# Designing a minibinder for ribosomal protein bS6

An exposed β-sheet offers a binder no deep pocket to fill. On the small ribosomal subunit protein bS6 from Bacillota, the site is a set of hydrophobic strand residues bordered by aromatic and charged side chains, several of them arginines. A binder must cover the oily center without leaving polar groups stranded at its edge.

Target sequence: MTYESVIIFSPQLDEEALENAINRVQEVIKNGEGEIIKADRWGKRRLAYEIKDFTEGYYLLVEMNAPSSAVQELDRVLRISDDVIRHMIIRLNT

Starting minibinder: MTKKEKAKKIVDILINKYGFTIDELYEEVAVFPGFDYDKSSSLEEKSENLIEFISKFLEPGYLEEIEKKDSKEEAIELLLLYLDVKSQQ

A model of the two together, with the target as the first chain:
Amino acid sequence: MTYESVIIFSPQLDEEALENAINRVQEVIKNGEGEIIKADRWGKRRLAYEIKDFTEGYYLLVEMNAPSSAVQELDRVLRISDDVIRHMIIRLNT
Amino acid sequence: MTKKEKAKKIVDILINKYGFTIDELYEEVAVFPGFDYDKSSSLEEKSENLIEFISKFLEPGYLEEIEKKDSKEEAIELLLLYLDVKSQQ
């Protein structure tokens, strides 16, 4: 199955913490037997909406081929991460 | 289901499960370029515009993700994040 994940990291992360957070996302996908097709760093961007205290964040877009179990584990990890202020994972065309 | 039928179901879920009104959704989506915003539109016209806009960007798994959310706030945040990213690709 092909999936796309959008992950927004806290703008308060320094460069090293951001790099570590991105690497962890990639490791979770790979450990679940996922293949990363594309990992696109859009950088720090203003959020299109202001629902919470944050007005900006670091955007990471990941496209992957992965079993649903790997996607469920990624979702779990992102939900509990203090470094992630928002995320989504959407199944693409099949 | 067609993309338009799935988009309609998404709007129905936002209203019926999460408690949004058409007016609330219309104003939330109004921030995005390409949305045909007209404050004088009828509720039916607003609903049709919402459905049409969402359907342009819809991927198969989006409906499943919106159904999983635990709160009204999480559901709208998912929609806004999705439209933000897809309208820029």

All structures and binding effects described here are computed rather than measured.

At the start, binder helix 5 lies across the sheet, with L81 and V85 against a patch that includes target V6, I8, L61 and M88. Helix 4 and the loop before it meet target residues I90 to L92. Each trial mutates the working design, the best so far, and is compared with it.

## Trial 1: S to A at position 55

This mutation brings no change in predicted binding. Neither serine nor alanine at this helix 3 position holds a contact with the target. Binder E77 gains packing against target Y49, but the starting sequence remains the working design.

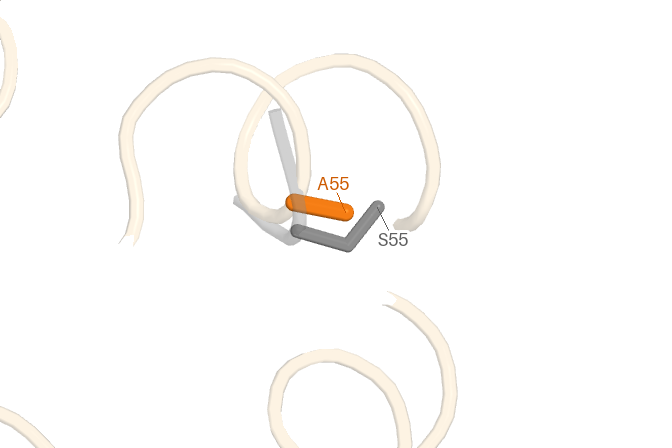
S to A at position 55, with no target residue near enough to draw; close-ups show old side chains gray, new ones orange and target residues blue. Dashes in these pictures mark polar contacts in a single prediction; the text goes by what most predictions agree on, which may be fewer bonds.

## Trial 2: E to H at position 28, L to K at 43, F to Y at 57

Predicted affinity improves, and all three mutations are kept. These positions, in helices 2 and 3, make no lasting target contact before or after, so the interface does not explain the gain.

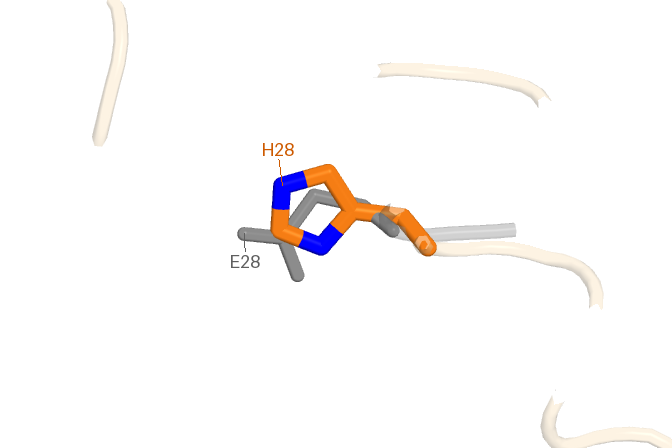
E to H at position 28, with no target residue within drawing range.

## Trial 3: Y to F at position 62

In terms of predicted binding, this is a large improvement, and it is carried forward. The tyrosine in helix 4 only grazes target I90, whereas phenylalanine packs against it. Removing the hydroxyl probably lets the ring settle beside a purely hydrocarbon side chain. Elsewhere, binder H28, E73 and I76 gain packing against target Y49.

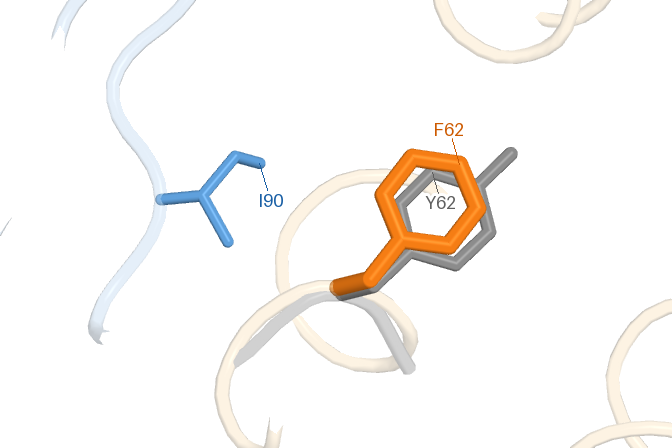
Y to F at position 62, with target I90.

## Trial 4: G to D at position 61, E to L at 77, L to F at 81

The result is a much worse predicted binder. Binder loop position 61 trades a backbone hydrogen bond with target R91 for a salt bridge, while binder E64 loses its own bridge to that arginine. In helix 5, L77 keeps target Y49 but loses I51 and R86, and F81 exchanges target Y59 for H87. A new ion pair evidently does not guarantee a better interface.

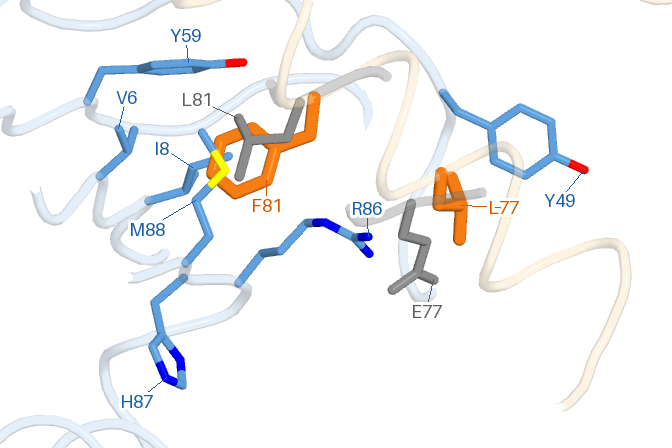
L to F at position 81 and E to L at 77, with target V6, I8, Y49, Y59, R86 and M88.

## Trial 5: G to L at position 61, L to Y at 81, V to I at 85

Predicted affinity is severely compromised, and the binder cannot be placed reliably. All three side chains grow, two of them where binder L81 and V85 already rest on the sheet around target V6. Crowding is plausible, though no contacts are available to confirm it.

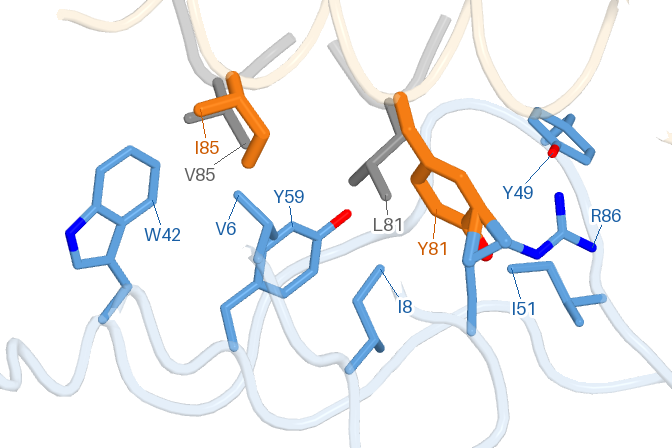
L to Y at position 81 and V to I at 85, with target V6, I8, W42, Y49 and Y59.

## Trial 6: G to S at position 61

For predicted binding, this is a step backward. Serine packs against target R91 and hydrogen-bonds to its backbone, replacing glycine's backbone-to-backbone bond. However, binder E64 loses target R91, E73 loses packing on target Y49, and V85 loses target W42. Even a small side chain seems to shift the binder, suggesting that this loop needs glycine's compactness or backbone freedom.

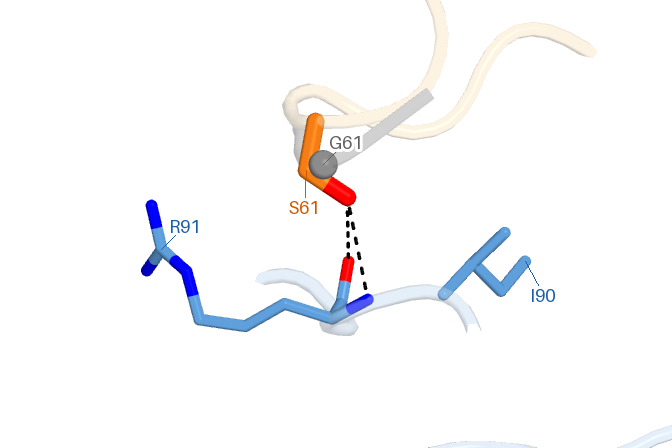
G to S at position 61, with target I90 and R91.

## Trial 7: E to V at position 65, Q to Y at 89

The pair gives a worse predicted binder. In helix 4, the shorter valine only brushes target I89 and I90, where glutamate packed against I90. At the binder's C-terminus, tyrosine keeps target W42 but loses glutamine's hydrogen bond to target E4. Either loss could matter.

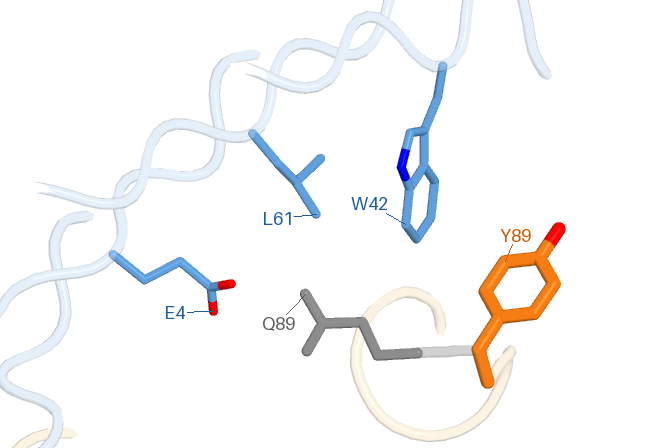
Q to Y at position 89, with target E4, W42 and L61.

## Trial 8: G to Q at position 61, F to W at 62, D to W at 84

Predicted affinity falls sharply, and no dependable binding pose emerges. Binder D84, in helix 5, had packed against target A48 and hydrogen-bonded to Y59. Tryptophan replaces that small acceptor with a bulky ring, while the other mutations enlarge the residues facing target I90 and R91. Any of them may obstruct the fit.

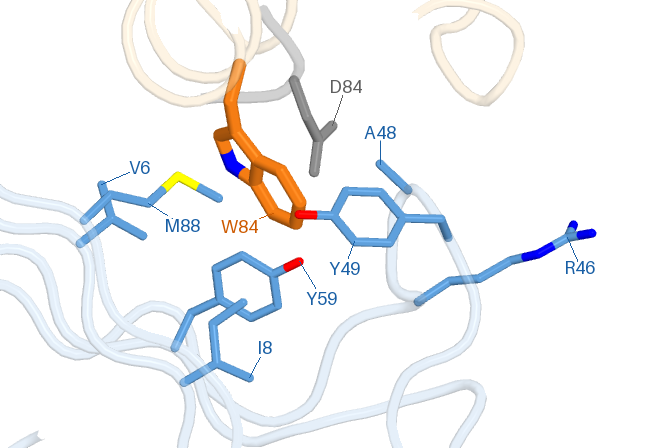
D to W at position 84, with target V6, I8, A48, Y49, Y59 and M88.

## Trial 9: P to E at position 60, L to F at 78

Predicted binding takes a large step backward. Binder E60 gains a salt bridge with target R91 and a backbone hydrogen bond to N93, but gives up proline's packing on L92. In helix 5, F78 reaches target I90 as well as M88, while binder L81 loses target Y59. The added contacts may not repay the loss of proline's rigidity or the altered packing.

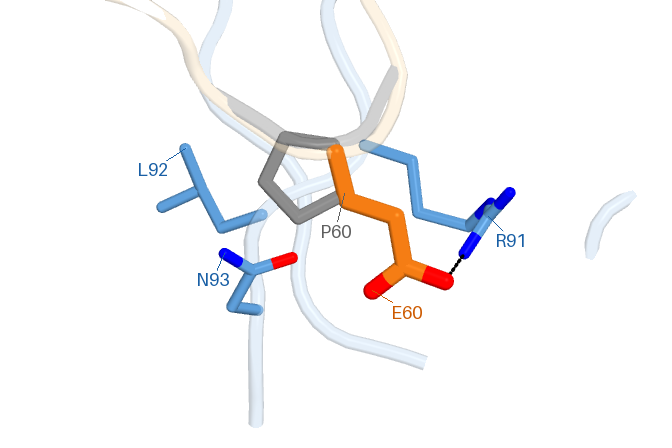
P to E at position 60, with target R91, L92 and N93.

## Trial 10: P to D at position 60, E to Q at 64, E to K at 73

This binder is predicted to be far worse. Binder D60 merely skims the target stretch from I90 to N93. Neutral Q64 loses the salt bridge to target R91, and K73 loses both packing and a hydrogen bond with target Y49. The backbone bond from binder G61 also disappears, so two edges of the interface loosen together.

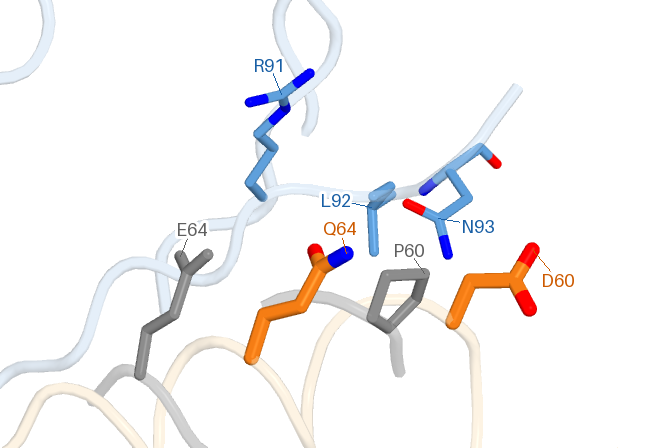
P to D at position 60 and E to Q at 64, with target R91, L92 and N93.

## Trial 11: E to W at position 77, L to R at 80, Q to N at 89

Predicted affinity is heavily compromised. Binder W77 and R80 still touch target Y49, but H28, E73 and I76 no longer do, perhaps displaced by the larger side chains. Binder N89, one methylene shorter than glutamine, loses both target E4 and W42.

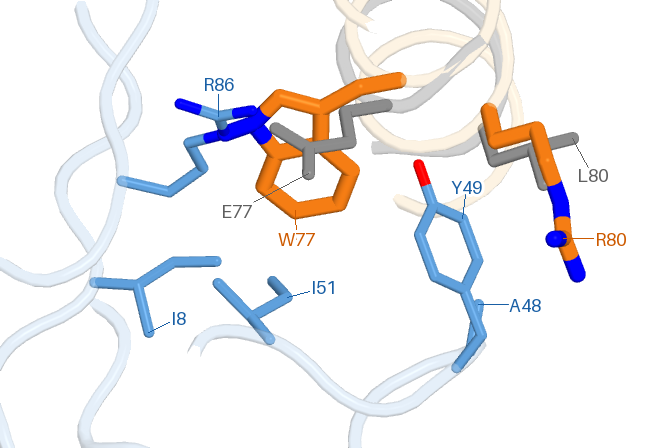
E to W at position 77 and L to R at 80, with target I8, A48, Y49, I51 and R86.

## Trial 12: E to F at position 64, L to P at 81

This is a major setback for predicted binding, with no trustworthy pose. Binder F64 cannot form a salt bridge with target R91. Proline removes the leucine spanning target V6, I8 and M88 and, lacking a backbone NH, probably distorts helix 5.

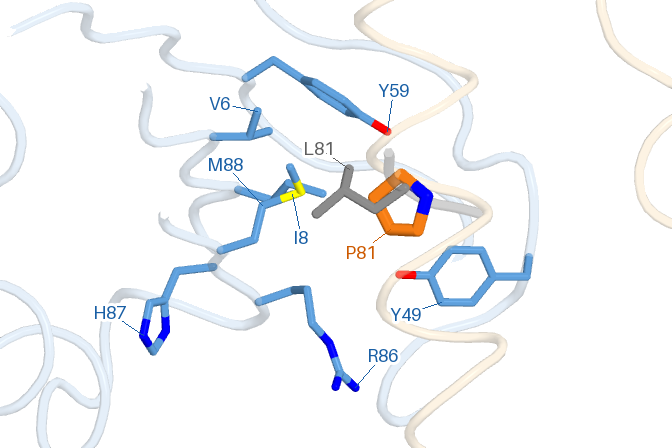
L to P at position 81, with target V6, I8, Y59, R86, H87 and M88.

## Trial 13: I to V at position 15, K to S at 56

These mutations give a better predicted binder and join the working design. Neither position, in helices 1 and 3 respectively, holds a target contact before or after. Any benefit is presumably indirect.

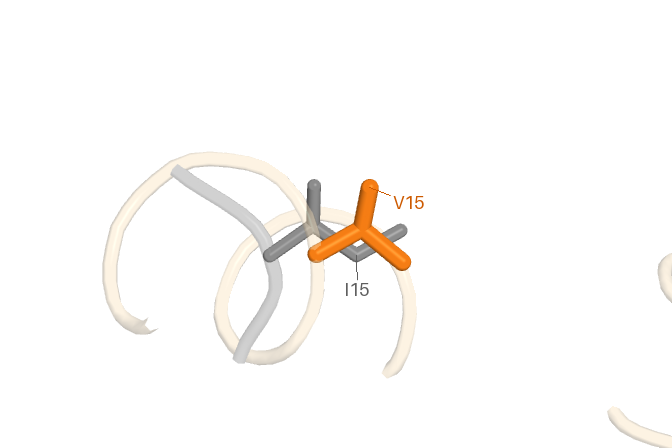
I to V at position 15, with no target residue near enough to show.

## Trial 14: E to Y at position 59, Q to N at 88, Q to N at 89

Predicted affinity drops steeply. Binder Y59 retains target L92, but neighboring P60 loses its packing and G61 its backbone bond. At the C-terminus, both asparagines lose the glutamines' packing against target W42, and the hydrogen bond to target E4 goes. The same amide on a shorter stalk apparently falls short.

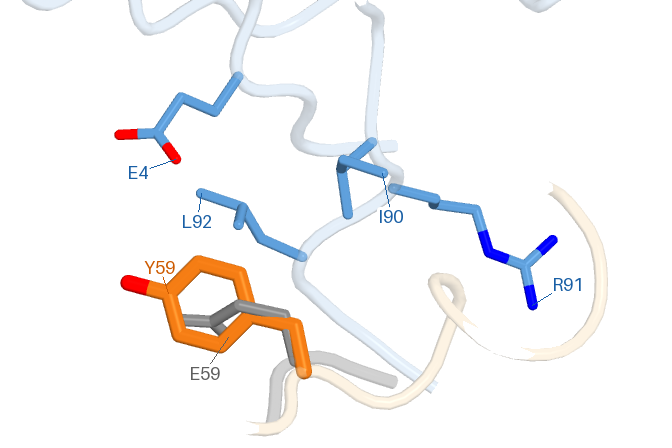
E to Y at position 59, with target E4, I90, R91 and L92.

## Trial 15: F to H at position 32, P to M at 60, L to F at 78

In predicted binding, this falls far behind the working design. Binder loop residue H32 loses phenylalanine's contact with target A48. Binder M60 keeps only target N93, where proline also covered L92 and T94. Binder F78 again adds target I90, while E73 and I76 lose target Y49. Both trials with F78 also replace P60, so their effects cannot be separated.

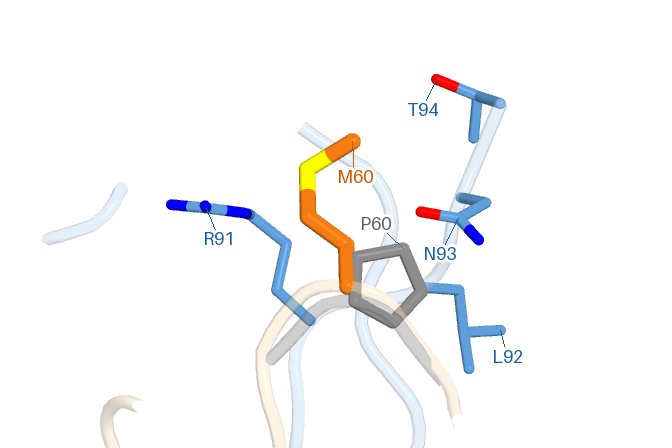
P to M at position 60, with target R91, L92, N93 and T94.

## Trial 16: D to E at position 84, V to T at 85, K to E at 86

These helix 5 mutations make a much worse predicted binder. Binder E84 keeps the hydrogen bond to target Y59 but loses the salt bridge to R45. Binder T85 brings a hydroxyl to the hydrophobic patch and trades target L61 for W42. Binder E86 replaces a salt bridge to target E4 with a probable repulsion.

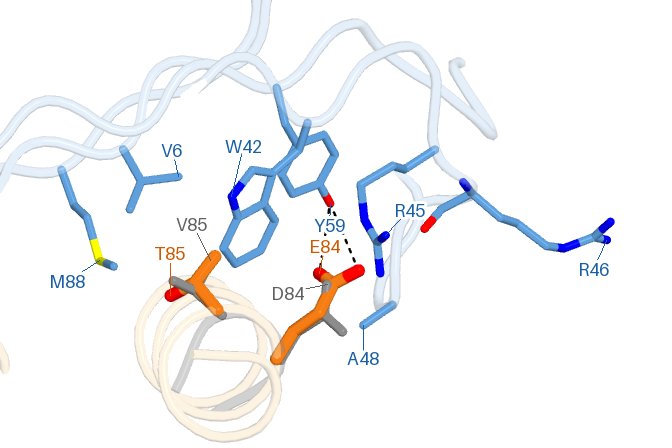
V to T at position 85 and D to E at 84, with target V6, W42, R45, A48 and Y59.

## Trial 17: D to N at position 36, E to G at 59, E to K at 67

Predicted affinity improves, and the three mutations are kept. Binder positions 36, in a loop, and 67, in helix 4, remain off the interface. Binder G59 gives up target L92, and G61 loses its backbone bond, while L81 gains target H87 and D84 packs on target Y59. Helix 5 may sit better, although the contacts do not clearly explain the gain. Each mutation also removes a negative charge.

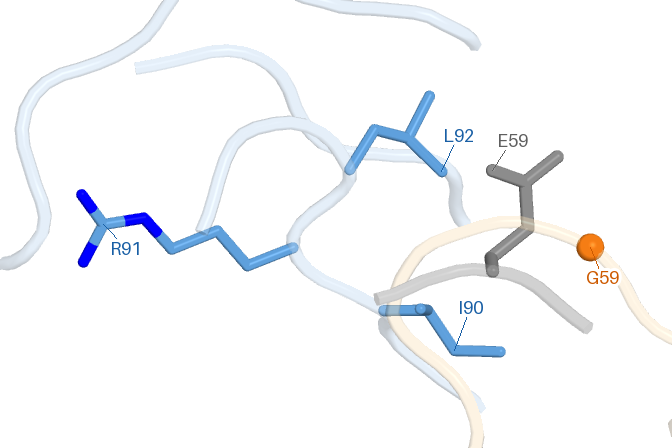
E to G at position 59, with target I90, R91 and L92.

## Trial 18: E to K at position 65, E to Y at 74, E to K at 77

Predicted binding suffers a large loss. Binder K65 loses packing on target I90, Y74 loses the salt bridge to target R79, and K77 faces target R86 with a like charge. Together, these changes suggest that acids beside the target's arginines are worth keeping.

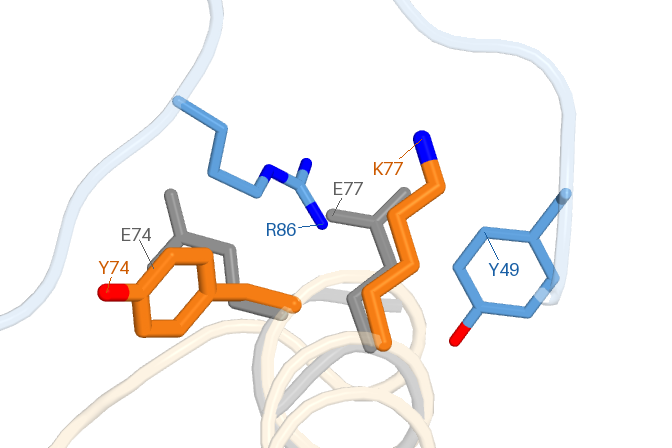
E to K at position 77 and E to Y at 74, with the old binder overlaid on the new pose and target Y49 and R86.

## Trial 19: E to S at position 64, E to D at 77, V to F at 85

The outcome is a far worse predicted binder. Binder S64 packs on target T94, which glutamate only grazed, and D77 preserves the salt bridge to target R86. Binder F85 reaches target E4 and M88 but loses Y59, while L81 loses target V6. The large ring may lever helix 5 off the sheet, though it is not tested alone.

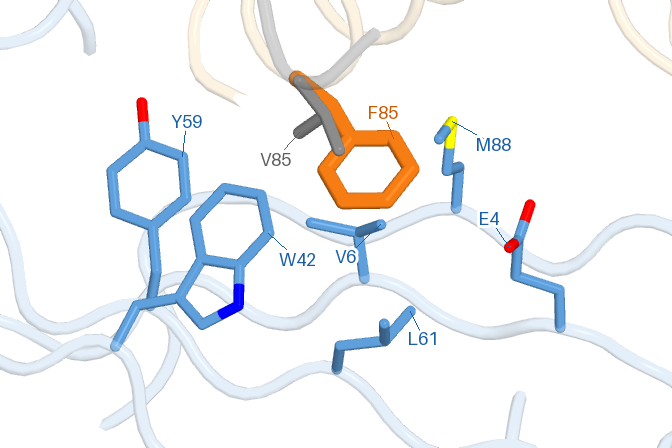
V to F at position 85, with target E4, V6, W42, Y59, L61 and M88.

## The final design

The best design comes from trial 17 and carries the mutations of trials 2, 3, 13 and 17. It is predicted to bind far better than the start, with a confidently modelled interface.

Final sequence: MTKKEKAKKIVDILVNKYGFTIDELYEHVAVFPGFNYDKSSSKEEKSENLIEFISSYLGPGFLEEIKKKDSKEEAIELLLLYLDVKSQQ

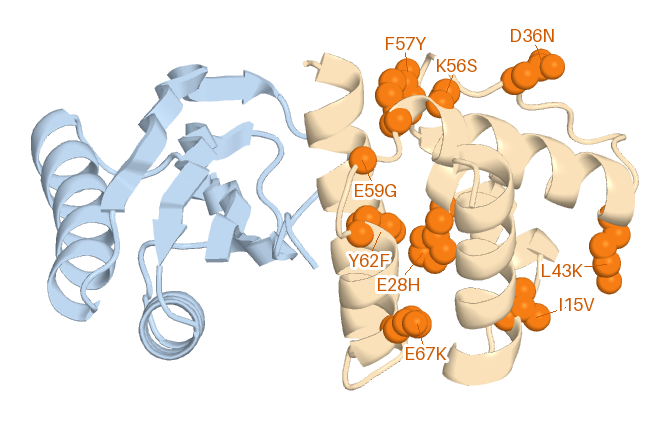
The final complex, with the target pale blue, the binder pale orange and side chains that differ from the start as orange spheres.

## What this target wants

The predictions favor a compact aliphatic center on binder helix 5: L81 over target V6, I8 and M88, V85 against target V6, W42, Y59 and L61, and L78 on target M88. Around it they favor matched charges, with binder E74 facing target R79, E77 facing R86 and K86 facing E4. Binder D84 hydrogen-bonds to target Y59, and glutamines at 88 and 89 reach target W42.

Near target I90 to L92, the predictions favor proline at binder position 60, glycine at 61 and phenylalanine at 62. The last is the clearest single gain, although its contact with I90 is not steady in the final model.

They disfavor bulkier, polar or helix-breaking residues in the center, side chains at binder position 61, shortened terminal amides and reversal of paired charges. Most of these lessons come from combined mutations, so they support the overall pattern more firmly than any one substitution.